Engineer: The target is a phosphotyrosine protein phosphatase I domain-containing protein from a Chloroflexota bacterium.

Target sequence: MQRVLIVDPDHGARSQMADALLRNAVMLIPGVSPDQYDIASAGTDPAGSLDGVADVLREIGVGFEPARRALVTALRPPPDLLIVVCEEDCGSCPYVPGARHVVRWPQPDPDGVPADERIGVLRHIREDLGLRAAMLVNLGGLPRR

Starting minibinder: MIYRHRIPRADAARAHDNLADVFARMAGIRRRPPRFSAEELGGDEGDVELIIDSDAKTVTVVV

Structure prediction before any mutation:
């Protein structure tokens, strides 16, 4: 069992879309057992909006199970792979000490845009996270041990 | 953006086809993109290079 933890400041659209997209990408690998990877997500202050997330994922056939999880509950054991999905501003991005590998998938904050722009921003985030998840899975980026 | 990644030759067709499918889904294209022909790899061991252009939405295998 390899542990993958996806984090953002608010356990909102960014970390939960990345969770859903990575979970989907892993399940499409031929011969992968569901118990090879434990994918989870969390945020420092888990109050991010999930409005529109299920809708944009459904547009490409990806399921979504919404959750709320504070990062303090997810620190132990440290993950094999930590994926950080926050803006490039390094001052507010969460970090998990002891993570074996760390990657950054920077994304804009959809809660920081006007409501009428939110769906377009979510689609942009979905496209980038979907590509990054597919590259991680297909190009040997997932932990093997 | 251009991503270049060396992968084992045995994985190249699957990686290409899966990434091409991702790009097609994102673009709303309903038809399945062309599959990569495994015969182009020569069947030998070793690595090949996968070139991913996220702006052009293309995946290329370079032997």
């Amino acid at each position: 069992m390899q542990r993958v933890l996806i984090v953002d400041p608010d356990h909102g659209a960014r970390s939960q879309m990345a969770d859903a997209l990575l979970r989907n990408a892993v399940m499409l690998i031929p011969g992968v057992s569901p118990d090879q990877y434990d994918i989870a997500s969390a945020g420092t202050d888990p109050a991010g909006s999930l409005d529109g997330v299920a809708d944009v994922l459904r547009e490409i056939g990806v399921g979504f199970e919404p959750a709320r999880r504070a990062l303090v509950t997810a620190l132990r054991p440290p993950p094999d792979l930590l994926i950080v999905v926050c803006e490039e501003d390094c001052g507010s991005c969460p970090y998990v000490p002891g993570a074996r590998h760390v990657v950054r998938w920077p994304q804009p904050d959809p809660d920081g845009v006007p409501a009428d722009e939110r769906i377009g921003v979510l689609r942009h985030i979905r496209e980038d996270l979907g590509l990054r998840a597919a590259m991680l899975v297909n190009l040997g980026g997932l932990p093997r041990r | 953006m251009i991503y270049r990644h060396r992968i084992p030759r045995a994985d190249a067709a699957r990686a290409h086809d899966n990434l091409a499918d991702v790009f097609a889904r994102m673009a709303g294209i309903r038809r399945r993109p062309p599959r990569f022909s495994a015969e182009e790899l020569g069947g030998d061991e070793g690595d090949v290079e996968l070139i991913i252009d996220s702006d052009a939405k293309t995946v290329t295998v370079v032997v």

Analyst: Nothing here is measured in a lab; every structure and every effect is a computed prediction.

Engineer: Would the binder's Val22→His/Ile29→Asp/Ser37→Thr variant be a stronger or a weaker candidate?

Analyst: Far stronger, by prediction, and it becomes the current lead. On the binder's first helix, Val22 touches only target Ala134, whereas the larger His22 also reaches Gly130 and Leu131. Binder Leu19 gains target Leu139, and binder Met26 trades target Leu131 for Ile60. Loop positions 29 and 37 make no lasting contact before or after. Wider coverage of the target helix plausibly helps, but no single mutation can be credited.

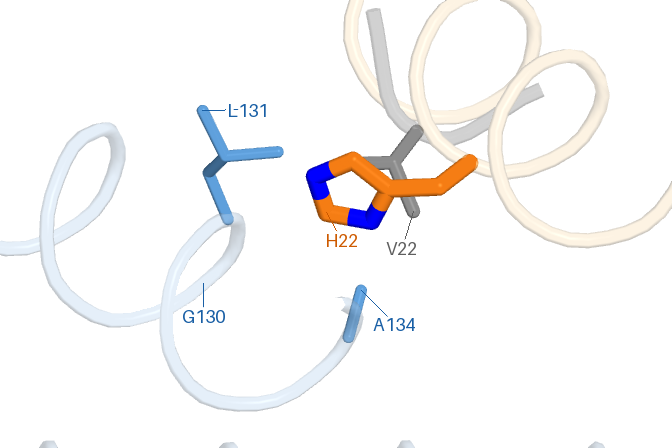
Val22→His beside target Gly130, Leu131 and Ala134, with the old side chain gray, the new one orange and target residues blue. Only one of the repeated predictions is pictured each time, with dashes for its possible hydrogen bonds; the text follows the consensus of the predictions, so the two can differ.

Engineer: Is Tyr3→Leu/Ile7→Thr/Ile52→Glu predicted to bind more tightly or more loosely than the current lead?

Analyst: Far more loosely, with no reliable placement on the target. In the lead, strand residues Tyr3 and Ile52 both rest against target Leu131 and Met135, while binder Ile7 grazes target Leu139. Putting a charge beside that hydrophobic patch while removing an aromatic ring is probably costly.

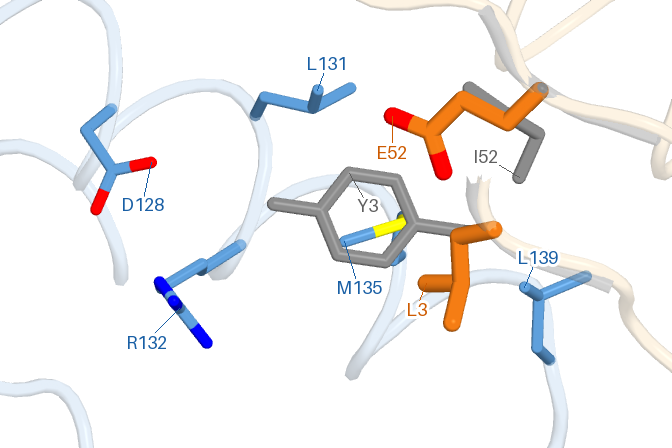
Tyr3→Leu/Ile52→Glu laid onto the lead's pose, near target Leu131, Arg132 and Met135.

Engineer: Does Leu19→Ile/Ile52→Met/Ser54→Thr compromise predicted binding?

Analyst: Yes, severely, and the variant's position is uncertain. The lead's Leu19 lies against target Ala134, Met135, Asn138 and Leu139, its Ile52 covers target Leu131 and Met135, and its loop residue Ser54 skims that leucine. All three mutations preserve chemical character, which suggests that shape matters as well as hydrophobicity.

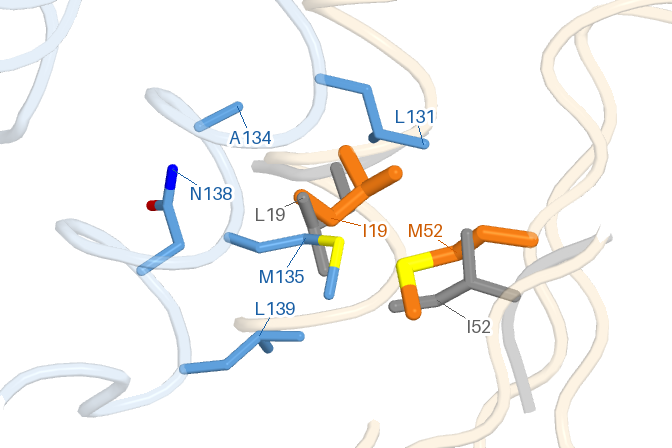
Leu19→Ile/Ile52→Met with target Leu131, Ala134, Met135 and Leu139.

Engineer: If we swap in His5→Phe/His22→Arg, does the modelled binder hold on any differently?

Analyst: Yes, it is predicted to lose much of its hold. In the lead, His5 on the first strand meets target Leu139, and His22 lies over target Gly130, Leu131 and Ala134. A long, charged arginine may suit that nonpolar stretch less than a compact ring does, but there is no dependable pose to inspect, and Phe5 could share the blame.

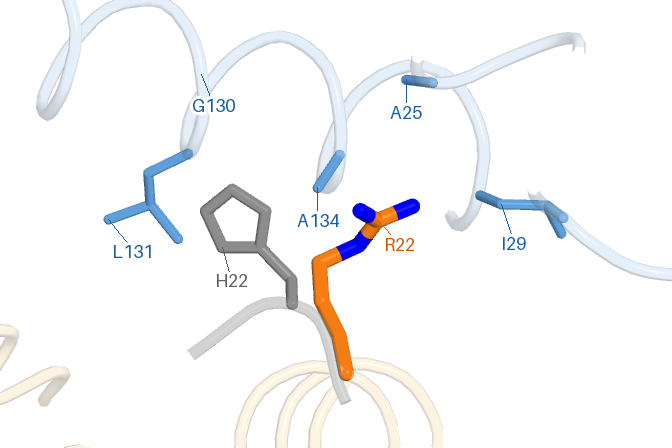
His22→Arg with target Ala25, Ile29, Gly130, Leu131 and Ala134.

Engineer: Should we expect the target to be bound less tightly after Leu19→Ile/Met26→Thr?

Analyst: Yes, far less tightly, by prediction. Binder Ile19 keeps only target Leu139. Binder Thr26 hydrogen-bonds to target Glu127 but gives up Ile60. Elsewhere, binder Ile7 settles against target Leu139, binder His22 hydrogen-bonds to the backbone of target Leu131, and binder Lys57 forms a salt bridge with target Glu127. These gains apparently cannot replace the lost packing. Both new side chains also branch close to the backbone, which helices generally disfavor.

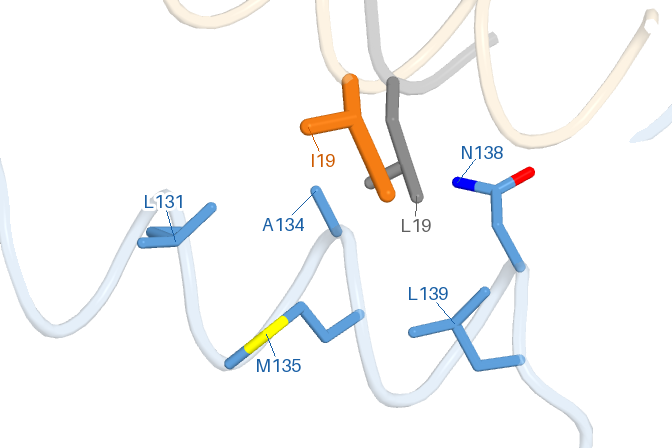
Leu19→Ile among target Ala134, Met135, Asn138 and Leu139.

Engineer: Does Phe36→Leu/Glu49→Ile weaken the computed interaction?

Analyst: No, the computed interaction tightens greatly, and both mutations join the earlier three in the current lead. Neither loop position 36 nor position 49 on the second strand touches the target consistently, before or after, so contacts don't explain the gain. Isoleucine generally suits strands and might steady the binder's fold, but that is conjecture.

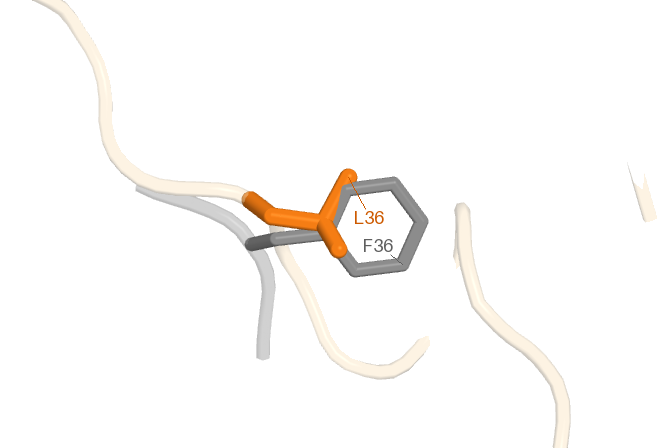
Phe36→Leu, with no target residue near enough to be drawn.

Engineer: Would Ala10→Arg/Ala13→Val/His22→Tyr make a stronger or a weaker candidate?

Analyst: Weaker, the prediction says. Binder Tyr22 keeps the histidine's partners and adds a hydrogen bond to the backbone of target Leu131. Binder Leu19 picks up target Asn138, but binder Met26 loses target Glu127. The larger ring may disturb the methionine one helical turn away. Positions 10 and 13 stay off the interface, though they could affect the helix itself.

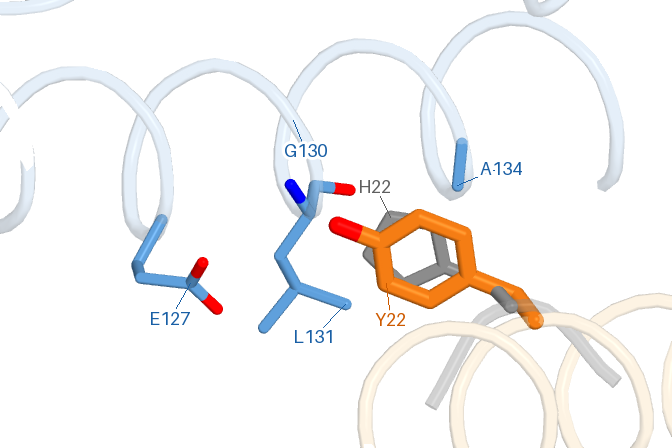
His22→Tyr beside target Glu127, Gly130, Leu131 and Ala134.

Engineer: Is Tyr3→His/Arg14→Gln expected to bind more tightly or more loosely than the current lead?

Analyst: More loosely, as modelled. The smaller, more polar His3 keeps target Met135 but lets go of Leu131. On the binder helix, Arg14 hydrogen-bonds to the backbone of target Asn138, whereas the shorter Gln14 has no regular partner. Either loss of reach could account for the decline.

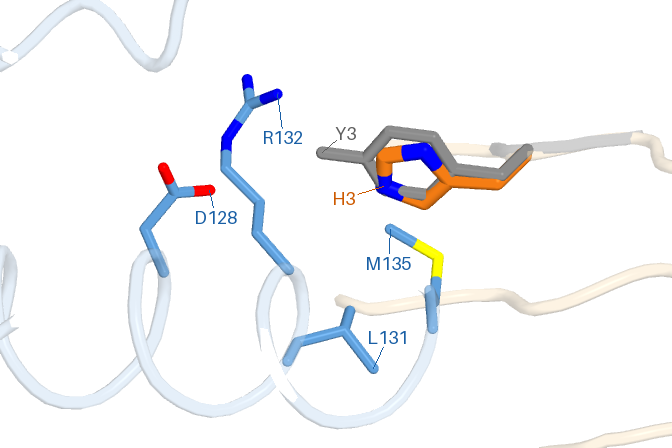
Tyr3→His with target Asp128, Leu131, Arg132 and Met135.

Engineer: Does Ile7→Asp/Ile52→Leu/Ser54→Ala compromise binding in the prediction?

Analyst: Yes, heavily, and no trustworthy bound arrangement emerges. The lead's Ile7 and Ser54 only brush the target, while its Ile52 sits against target Leu131 and Met135. Leucine's different branching may fit there poorly, or the charged Asp7 may be unwelcome near target Leu139.

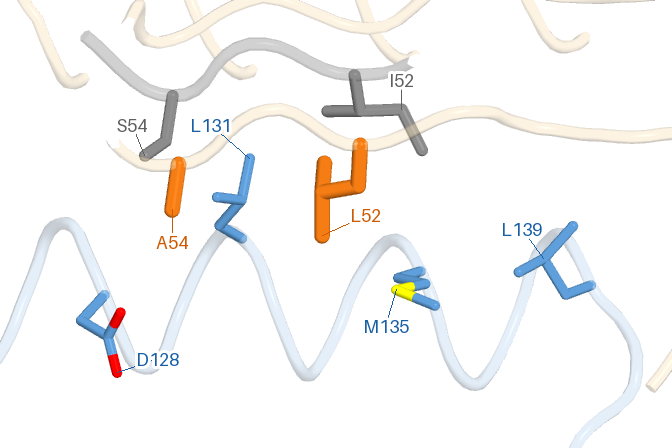
Ile52→Leu/Ser54→Ala near target Asp128, Leu131, Met135 and Leu139.

Engineer: With Asn18→Gln/Phe23→Leu/Met26→Ile swapped in, does the predicted hold change?

Analyst: Yes, it slips a long way. All three lie on the binder's first helix. Gln18 still touches target Asn138 but lacks the asparagine's hydrogen bond. Leu23 hardly reaches target Leu131, which the phenylalanine covers, and Ile26 keeps target Glu127 but loses Ile60. Binder Ile7 gains target Leu139, apparently too little to compensate. Side-chain length seems to matter along this face, though the three effects cannot be separated.

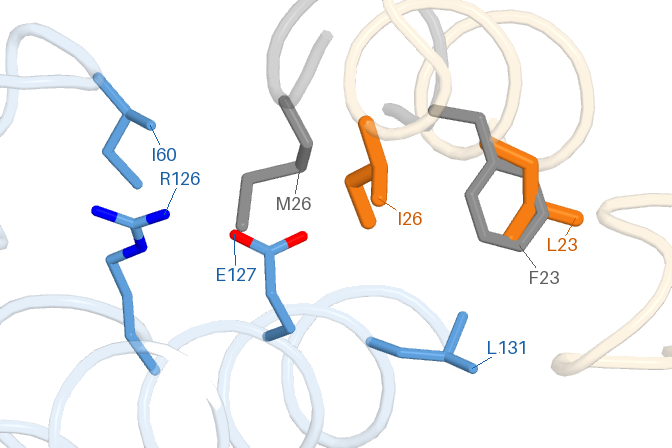
Phe23→Leu/Met26→Ile with target Ile60, Arg126, Glu127 and Leu131.

Engineer: Will the modelled target be bound less tightly after Ile7→Arg/Phe23→Trp/Leu50→Ile?

Analyst: Yes, predicted binding is far weaker. Binder Arg7 makes fuller contact with target Leu139, while strand position 50 skims it with either side chain. Binder Trp23 still meets target Leu131, but binder Tyr3 loses that contact. The bulkier indole may crowd the residues sharing this leucine, although these modest contact changes hardly explain so large a drop.

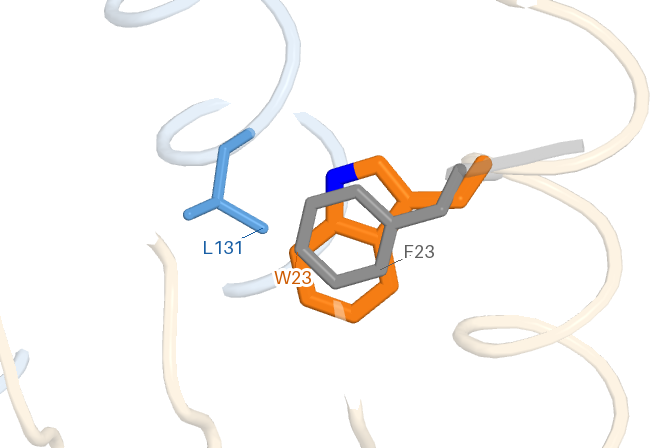
Phe23→Trp beside target Leu131.

Engineer: Does His22→Tyr/Arg25→Lys/Glu40→Asp weaken the predicted interaction?

Analyst: Yes, greatly. Binder Tyr22 hydrogen-bonds to the backbone of target Gly130 and Leu131, and binder Leu19 gains target Asn138, yet binder Met26 again loses target Glu127. On the binder helix, Lys25 drops the arginine's faint touch on target Leu28, and loop position 40 stays uninvolved. Extra hydrogen bonds need not help, perhaps because they merely replace bonds to water.

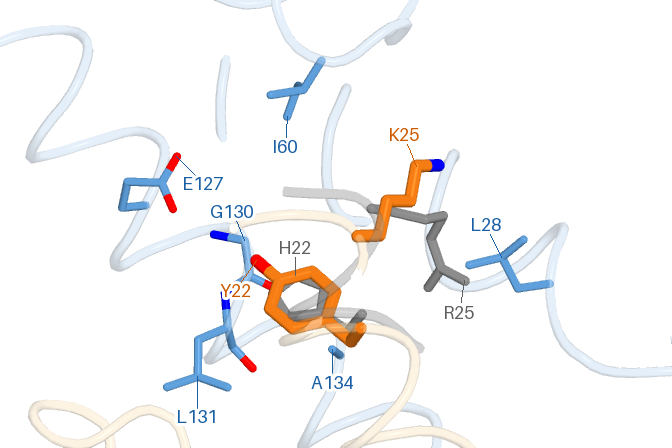
His22→Tyr/Arg25→Lys with target Leu28, Glu127, Gly130 and Leu131.

Engineer: Would His22→Val/Asp29→Ile/Leu36→Phe be a stronger or a weaker candidate?

Analyst: Far weaker, by prediction, with no convincing docked position. This restores three starting residues. Only His22 contacts the target in the lead, at Gly130, Leu131 and Ala134, so losing its ring is a reasonable suspect. The two loop residues may matter through the fold, however. Keeping binder Thr37 and Ile49 is not enough to preserve the gains.

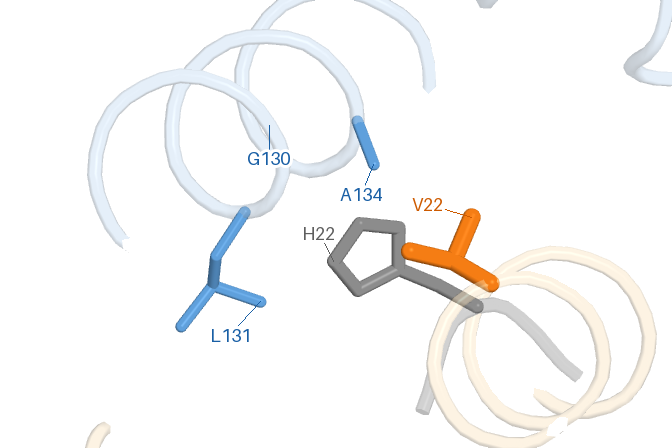
His22→Val beside target Gly130, Leu131 and Ala134.

Engineer: Is Ala15→Val/His22→Tyr/Ala38→Glu computed to bind more tightly or more loosely?

Analyst: Much more loosely. On the binder helix, Val15 presses against target Leu139, which alanine only grazes. Binder Tyr22 hydrogen-bonds to the backbone of target Gly130 but leaves Leu131. Binder Leu19 loses target Met135 and Leu139, and binder Met26 loses target Glu127, which forms a salt bridge with binder Lys57. Loop position 38 remains out of steady contact. The added bulk seems to displace existing packing.

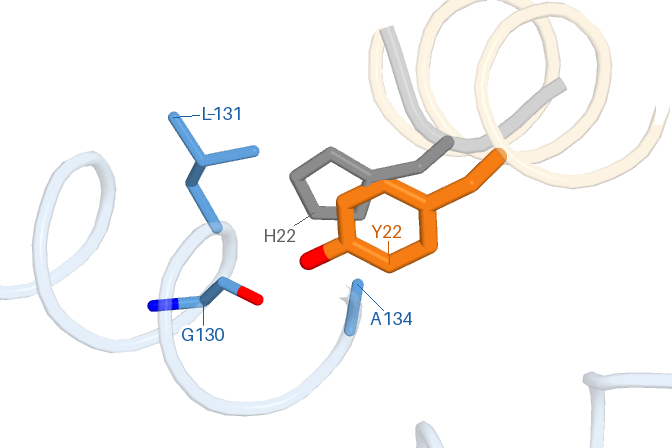
His22→Tyr with target Gly130, Leu131 and Ala134.

Engineer: Does Ala15→Met/Leu50→Asn/Ile52→Arg compromise expected binding relative to the current lead?

Analyst: Yes, severely, and the binder cannot be placed with confidence. Arg52 brings a charge to where isoleucine meets target Leu131 and Met135. Binder positions 15 and 50, both just touching target Leu139 in the lead, become bulkier and more polar, respectively. Any of these could spoil the fit to this nonpolar surface.

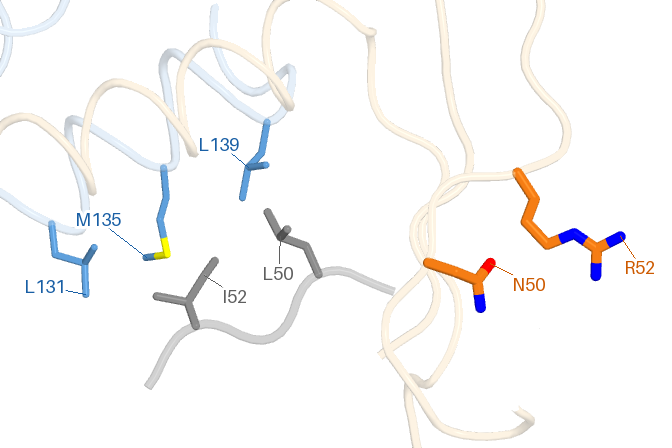
Leu50→Asn/Ile52→Arg laid onto the lead's pose, near target Leu131, Met135 and Leu139.

Engineer: If we swap in Ala15→Tyr/Leu19→Phe, does the modelled hold differ?

Analyst: Yes, the predicted hold is far poorer. Binder Phe19 keeps target Ala134, Met135 and Leu139 and adds Leu131 and Asn138. Binder Tyr15 also leans on target Asn138, while binder Asn18 loses its packing there. Touching more residues is not the same as fitting better, and two large rings may overfill this face of the helix.

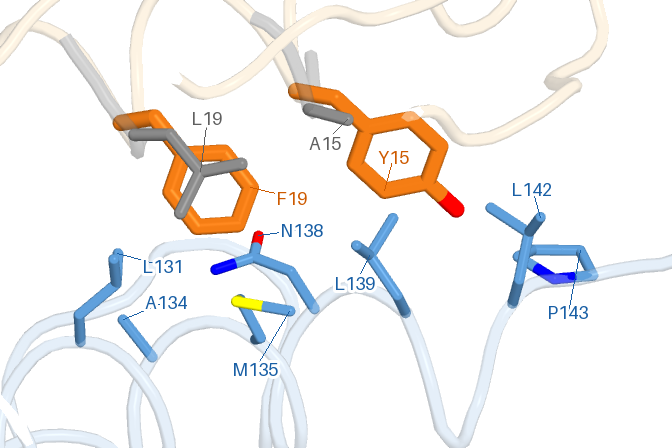
Ala15→Tyr/Leu19→Phe among target Leu131, Ala134, Met135, Asn138 and Leu139.

Engineer: Is the target predicted to be bound less tightly after Leu19→Met/Arg25→Glu?

Analyst: Yes, far less tightly. Binder Met19 keeps target Ala134 and Met135 but exchanges Leu139 for Asn138, and binder Leu50 takes up contact with that leucine. Binder Glu25 brushes target Leu28, as the arginine does. Flexible methionine may fit less snugly, or the charge reversal may be unfavorable; the contacts don't settle which.

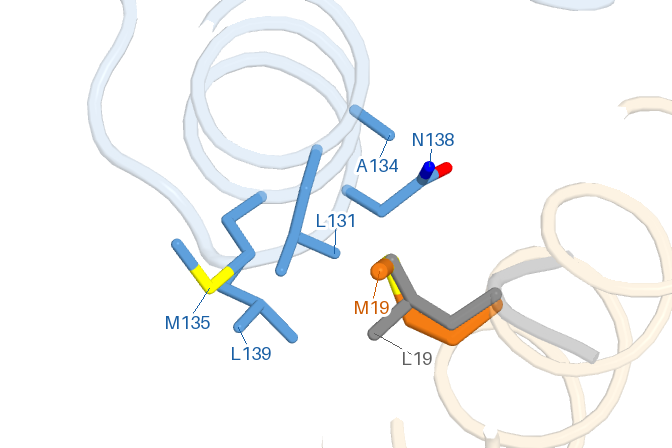
Leu19→Met with target Ala134, Met135, Asn138 and Leu139.

Engineer: Which design comes out best overall?

Analyst: The lead from round six, carrying Val22→His/Ile29→Asp/Phe36→Leu/Ser37→Thr/Glu49→Ile. It is predicted to bind far better than the start, and its interface is modelled with confidence.

Final sequence: MIYRHRIPRADAARAHDNLADHFARMAGDRRRPPRLTAEELGGDEGDVILIIDSDAKTVTVVV

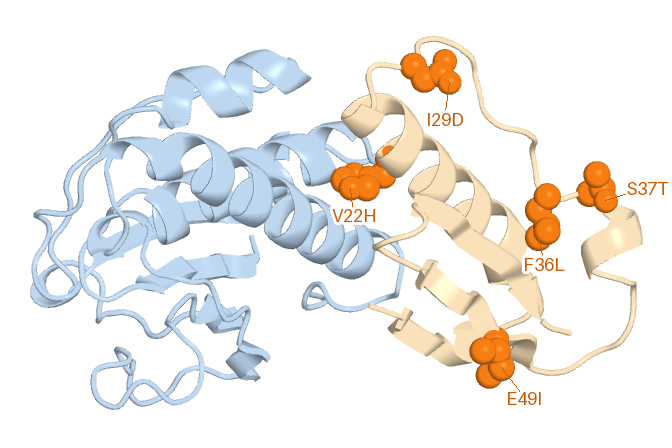
The whole final complex, with the target pale blue, the binder pale orange and side chains that differ from the start as orange spheres.

Engineer: What does this target want from a binder?

Analyst: The predictions favor closely fitted, largely nonpolar cover for target Leu131, Ala134, Met135 and Leu139. The binder's helix supplies leucine at 19 and phenylalanine at 23, and its strands supply isoleucine at 52 and the rings of Tyr3 and His5. A compact histidine at 22 lies over target Gly130, and a long methionine at 26 spans target Ile60 and Glu127. Binder Arg14 and Asn18 provide hydrogen bonds to target Asn138.

They disfavor extra bulk at binder positions 15, 19, 22 and 23, shorter side chains at 3, 14 and 26, and polar contacts gained at the expense of packing. Every variant replacing Leu19 or Ile52 fares far worse, even with similar chemistry. Mutations away from the interface are worth exploring, since one such pair brings a large predicted gain. All the mutations come in groups, so each single-position preference remains an inference.